Recognition of a bacterial cyclase by a helical minibinder

The surface that the binder covers on its target, a bacterial cyclase, is built from helices and loops and is largely hydrophobic. Leucines, isoleucines, phenylalanines and a tryptophan make up much of it, accompanied by a few charged side chains. All structures and binding outcomes described here come from computation, not measurement.

Target sequence: MDFEFTEAISHPRERVYELLKNGLTDLVPLVPNVIQVTELSREQIGPGEENIVNEWHGDPGSAPRLLRPFIRPEMQIWRDYAHWVDHEYLVHWRFEAPSFANFYECGGTNYVEEDGSGGTIVRLTGTLVTHPERIRGVPKGLARKLAPTVEKWLINLVSPNLSELPKAVQQFLDQE

Starting binder, 77 residues in three helices: DDEAVFRELLRLAEEVKAKYDAVKASDDPDEEELEELEDDLAFMFILMIAYKSKFKDDDDEAFDDFIEQFLGVDDDD

Co-folded model of the target and the binder:
């Protein structure tokens, strides 16, 4: 299932891109439902191209009260595998949530574009795909019928978190 | 115990689904409550898949029955 979000930011593209790539520690206090982000690795793989892996830790108190007893600390962790291309002002990204058995893939490309008036448009694109064959102990016919519903649920759960980072950039730069 | 948590989560999901059905069938259904219950069920379903994947490779009849009831699909032999 494909999804796309756009956010306008009333600040220069270069500053927005720098914060999105390198400023996560400053942004996290402004991102709902996140306690911490930790850079796990950074590797330059070519001129103006870097792979950066960040580990995100969700706020346990952000889960619905009914469900908190069932959510273990490791389930609050996800990893962002990002390939930044500086000359194009874009990032190819993929999320991985190890506790959820890798039966889905979620990734996309975010574009940091000039708005023509000194501001920035961040266009977030993504695709979420389930692999029902990876769900062990569920009949394959049932897993295939389940896949579209799981895709819808996962997109509804992850999409708000993906769009909140550009809003945090706007807030941070307004206060700078 | 992953299985014990999975079984409790499944029992709770069945209770939440029953509450959803009761609210939906009422004379003046509260749409905000229905939306909250739907979100809870979606999250519970993802959690059940995660827990089941850690302890059981085989089919689970109660889980499969809940999925079929939730999706409204017939069991294809």
């Amino acid at each position: 299932m494909d999804f796309e979000f756009t956010e306008a930011i009333s600040h220069p593209r270069e500053r927005v891109y720098e914060l999105l790539k390198n400023g996560l520690t400053d942004l996290v206090p402004l991102v709902p439902n996140v306690i911490q982000v930790t850079e796990l690795s950074r590797e330059q793989i070519g001129p103006g191209e870097e792979n950066i892996v960040n580990e995100w830790h969700g706020d346990p108190g952000s889960a619905p009260r009914l469900l908190r007893p069932f959510i273990r600390p490791e389930m609050q962790i996800w990893r962002d595998y990002a390939h930044w291309v500086d000359h194009e002002y874009l990032v190819h990204w993929r999320f991985e949530a190890p506790s959820f058995a890798n039966f889905y893939e979620c990734g996309g490309t975010n574009y940091v574009e000039e708005d023509g008036s000194g501001g920035t448009i961040v266009r977030l694109t993504g695709t979420l795909v389930t692999h029902p064959e990876r769900i062990r102990g569920v009949p394959k016919g049932l897993a295939r019928k389940l896949a579209p519903t799981v895709e819808k649920w996962l997109i509804n759960l992850v999409s708000p978190n993906l769009s909140e980072l550009p809003k945090a950039v706007q807030q941070f730069l307004d206060q700078e | 115990d992953d299985e014990a948590v999975f079984r409790e989560l499944l029992r709770l999901a069945e209770e939440v689904k029953a509450k959803y059905d009761a609210v939906k069938a009422s004379d003046d259904p509260d749409e905000e409550e229905l939306e909250e219950l739907e979100d809870d069920l979606a999250f519970m379903f993802i959690l059940m898949i995660a827990y089941k994947s850690k302890f059981k490779d085989d089919d689970d009849e109660a889980f499969d029955d809940f999925i079929e009831q939730f999706l409204g699909v017939d069991d294809d032999d």

Each trial makes replacements in the reference, the best binder so far, which is initially the starting design.

1. Against the target, the M44E, I49Y, D59N, D64L variant is predicted to perform worse than the reference. In binder helix 2, Tyr49 adds contacts with target Phe100, Phe103 and the Arg134 backbone, but Glu44 sets a charge against target Leu67, and binder Asn59 lacks the old contact with target Pro139. Shielding a carboxylate from water may cost more than the tyrosine gains.

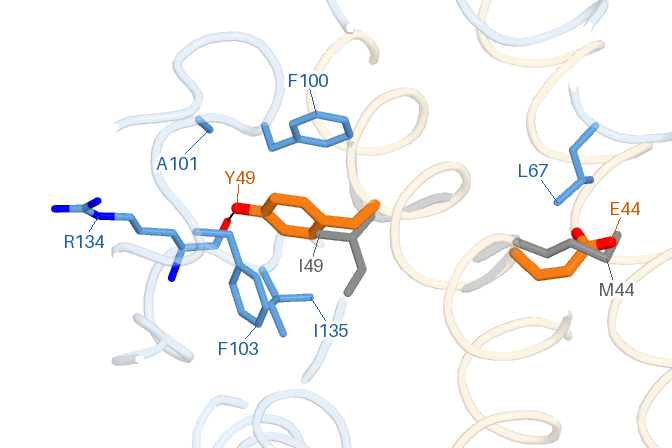
I49Y and M44E with target Leu67, Phe100, Phe103 and Ile135, with old side chains gray, new ones orange and target residues blue. Throughout, dashed lines are the polar contacts of just the one model drawn; the text follows the consensus of the predictions, so the two can differ.

2. The A50N, D57L, D58Y variant is expected to bind the target less strongly than the reference. Binder Asn50 gains a hydrogen bond to the backbone of target Ser99. However, the binder loop loses the salt bridge from its Asp57 to target Arg136 and a backbone hydrogen bond to target Gly137, which plausibly outweighs the gain.

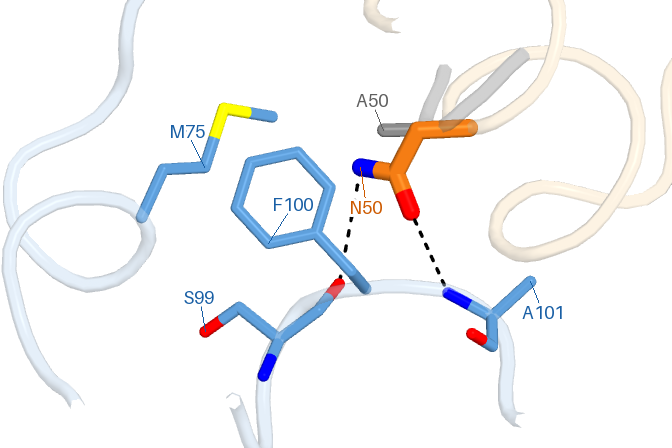
A50N with target Met75, Ser99 and Phe100.

3. Under D40E and D64N, predicted binding is essentially unaffected, and the reference stays. Binder Glu40 reaches target Pro64, while binder Asn64 keeps target Leu142 but lets go of Pro139. Both replacements are conservative, and their effects may be small or may cancel.

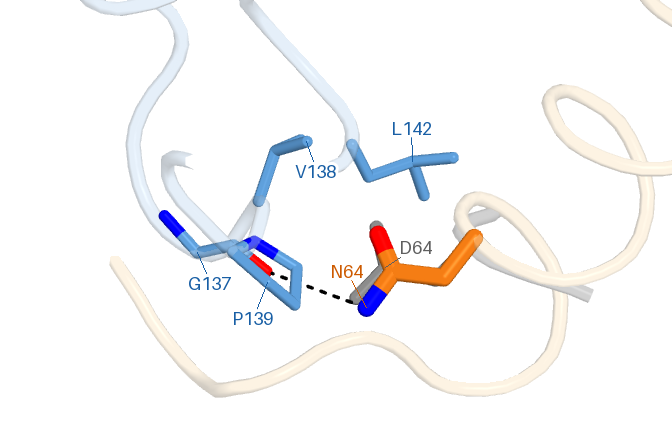
D64N with target Pro139 and Leu142.

4. D2N and F63Q leave the binder's modelled hold on the target looser than that of the reference. At binder position 2, a salt bridge to target Arg72 becomes a hydrogen bond. In binder helix 3, polar Gln63 fails to cover target Val138 as the phenylalanine does. Either loss could be responsible.

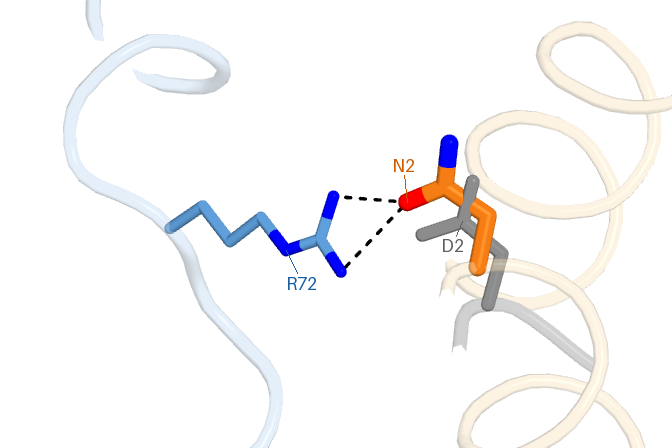
D2N with target Arg72.

5. The model says D40I and A42G strengthen the interface, and this variant becomes the reference. Binder Ile40, like the aspartate, only grazes target Leu66 and Leu67, while binder Gly42 gives up most of the alanine's contact with target Trp153. The contacts do not explain the gain, though removing a charge beside two leucines may help.

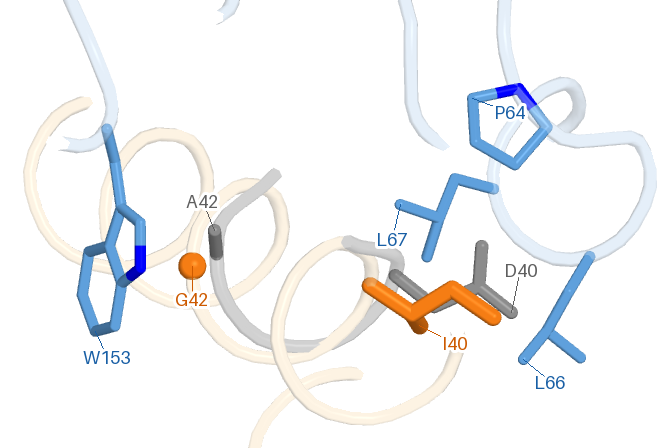
D40I and A42G with target Leu66, Leu67 and Trp153.

6. Against the target, the F43K, F45L, L47Y, K54R variant is predicted to perform on par with the reference and is not kept. Binder Lys43 and Leu45 cover less hydrophobic surface than the phenylalanines. In possible compensation, binder Tyr47 reaches target Met75 and Phe100, and binder Arg54 pairs with target Glu74.

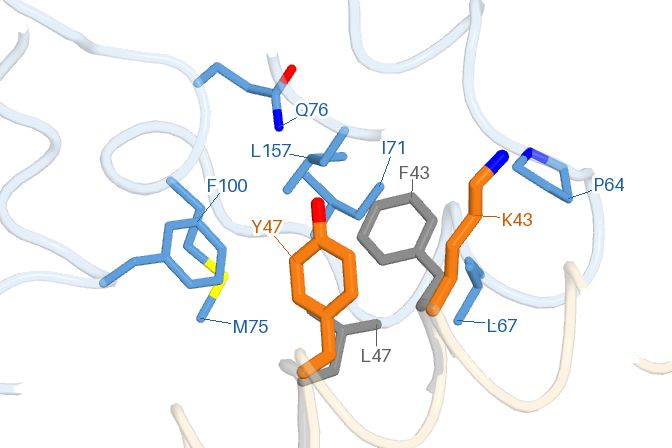
L47Y and F43K with target Pro64, Leu67, Ile71, Met75 and Phe100.

7. The L9D, D58S, D64E variant is expected to bind far less strongly than the reference. No reliable bound arrangement emerges, so its contacts are unknown. In the reference, Leu9 of binder helix 1 rests against target Phe70. Aspartate is a poor partner for that ring, making L9D a plausible but unproven cause.

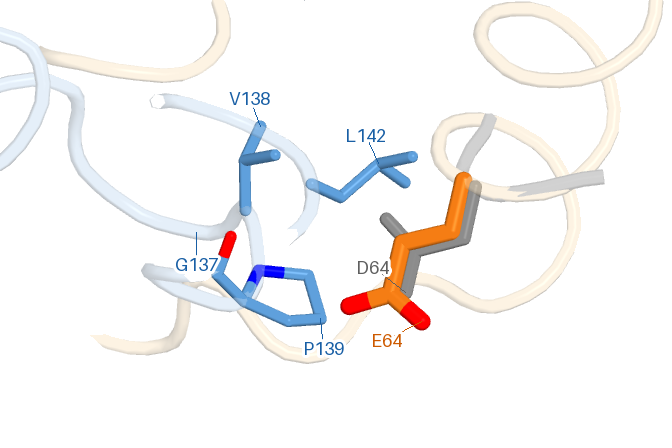
D64E with target Pro139 and Leu142, the variant superimposed on the reference pose.

8. Under K54I, D57Y and D58Y, computed binding is far worse. Binder Ile54 removes a positive charge near target Arg72 and touches target Ser99, but neither loop tyrosine finds a lasting partner. The contact of binder Asp57 with target Arg136 disappears, as does the packing of helix 3 against target Val138. As in trial 2, bulky replacements for the loop aspartates seem poorly tolerated.

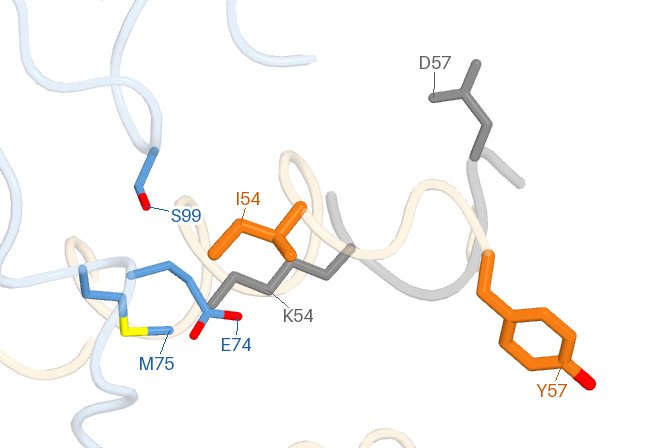
K54I and D57Y with target Glu74, Met75 and Ser99, the reference binder superimposed on the new pose.

9. M44A, F55V and D74E leave the predicted hold on the target about as it is, and the reference stays. Binder Ala44 still touches target Leu67, suggesting that the length of methionine is dispensable. Binder positions 55 and 74 make no persistent target contact before or after.

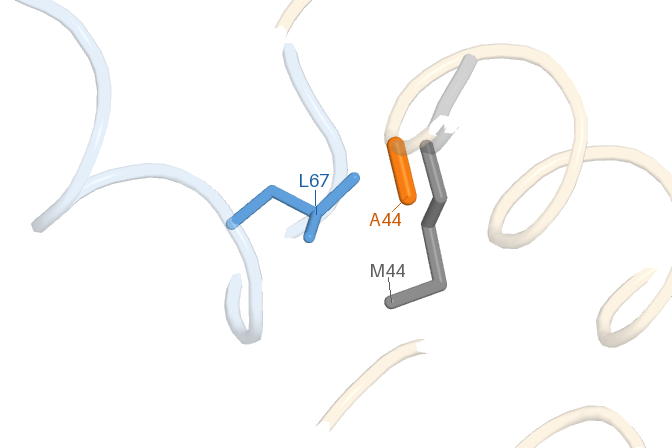
M44A with target Leu67.

10. The model says D2F, E8R, M44R and L47M greatly weaken the interface, and it cannot place the binder with confidence. In the reference, binder Asp2 pairs with target Arg72, binder Glu8 lies against target Phe70, and binder Met44 and Leu47 meet target Leu67. Losing the salt bridge and bringing arginines to nonpolar surface could both contribute.

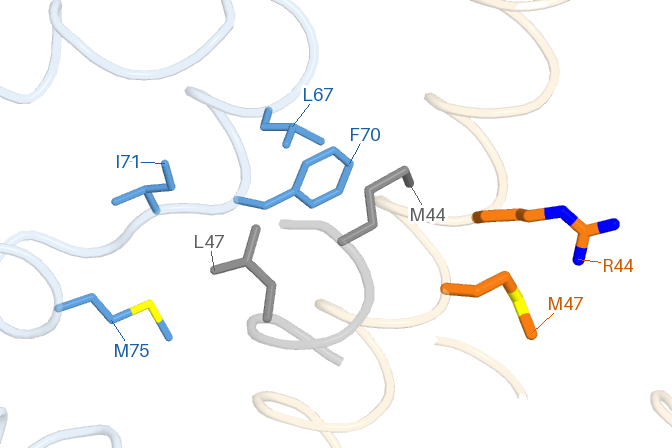
L47M and M44R with target Leu67, Phe70 and Ile71, the variant superimposed on the reference pose.

11. Against the target, the D1I, F45N, D57I, E68Q variant is predicted to perform far worse than the reference, and its placement is uncertain. Binder Phe45 lies against target Leu146 and Trp153 in the reference, a setting that probably disfavors polar asparagine. Binder Asp57 and Glu68, which touch target Arg136 and Leu142 respectively, also change, so the cause is unresolved.

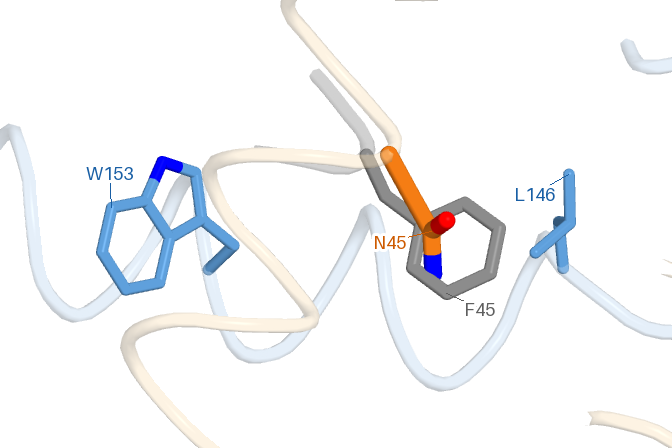
F45N with target Leu146 and Trp153.

12. The M44A, I49L, K56P variant is expected to bind more strongly than the reference and takes its place. Binder Ala44 retains target Leu67, binder Leu49 keeps target Phe103 but loses Ile135, and binder Pro56 merely brushes target Arg136 and Gly137. These contacts offer little explanation. Leucine's preference for helices or proline's stiffening of the loop might favor the bound shape.

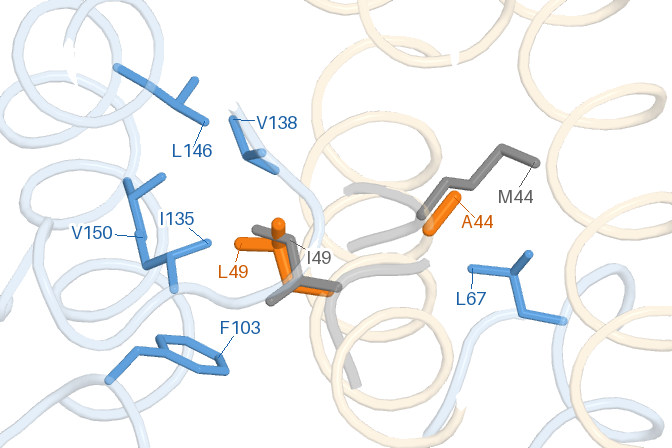
I49L and M44A with target Leu67, Phe103 and Ile135.

13. Under E38S, D39V, F43G and F45L, predicted binding is better, and all four are carried forward. Binder Gly43 gives up broad hydrophobic packing and binder Leu45 keeps only target Leu146, while binder Ile46 gains target Trp153. Binder Ser38 and Val39 lightly touch that tryptophan, which the former acids do not steadily reach. The gain is not evident from the contacts, but less charge and bulk may let helix 2 settle more comfortably.

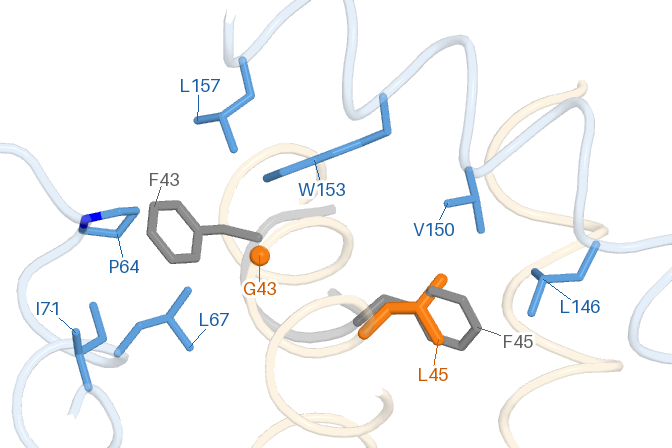
F43G and F45L with target Leu67, Leu146 and Trp153.

14. A50V and D74N leave the modelled hold on the target much the same, and neither is kept. Binder position 50 still meets target Phe100, and binder position 74 still meets target Thr149. Both sites appear to accept a modest change.

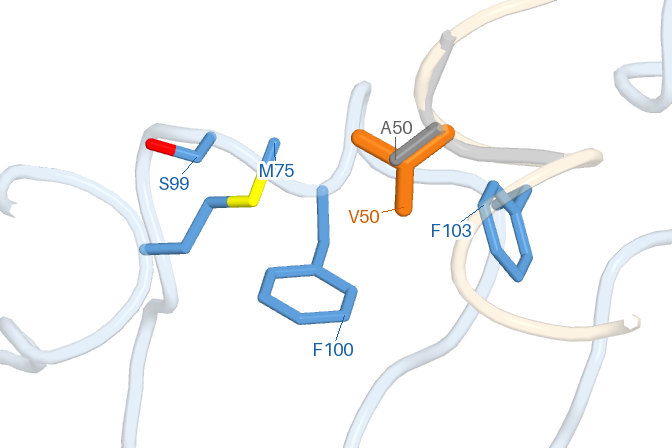
A50V with target Met75, Phe100 and Phe103.

15. The model says D2T, A44R, L49M and D74E weaken the interface severely, leaving no dependable picture of the complex. As in trial 10, the binder loses the acid that pairs with target Arg72 and gains an arginine at a position near target Leu67. The recurrence casts suspicion on both changes without separating them.

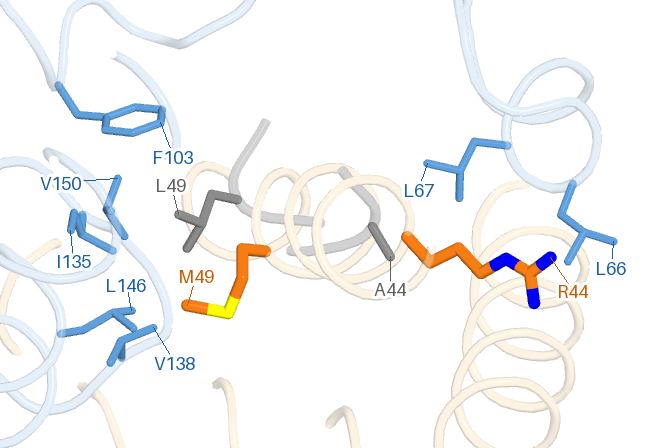
L49M and A44R with target Leu67 and Phe103, the variant superimposed on the reference pose.

The best design is that of trial 13, which is predicted to bind far better than the start and has a confidently modelled interface. It carries E38S, D39V, D40I, A42G, F43G, M44A, F45L, I49L and K56P.

Final sequence: DDEAVFRELLRLAEEVKAKYDAVKASDDPDEEELEELSVILGGALILMLAYKSKFPDDDDEAFDDFIEQFLGVDDDD

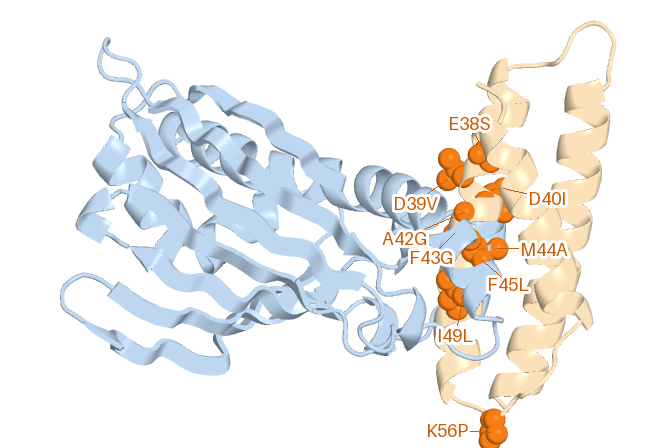
The final complex, with the target pale blue, the binder pale orange and side chains that differ from the start as orange spheres.

The predictions favor a binder whose second helix presents mainly aliphatic side chains. Its Ile40 and Leu47 cover the patch around target Leu67, its Ile46 meets target Phe100, Trp153 and Leu154, and its Leu45, Leu49 and Ala50 meet target Leu146, Phe103 and Phe100 respectively. Small residues suffice at binder positions 42 to 44. On the flanks, binder Val5, Leu9 and Leu12 gather around target Phe70, while binder Phe63, Ile67, Phe70 and Leu71 provide a nonpolar face for target Val138, Leu142 and Leu146. Among polar contacts, binder Asp2 and Tyr51 engage target Arg72, and binder Lys54 pairs with target Glu74.

Because every trial combines replacements, advice on single positions remains an inference. The predictions favor keeping the acid at binder position 2 and the loop aspartates at 57 to 59, although the latter make no steady contact in the final complex. They disfavor charge at binder positions 9 and 44, polar amides at 45 and 63, and bulky side chains at 57 and 58.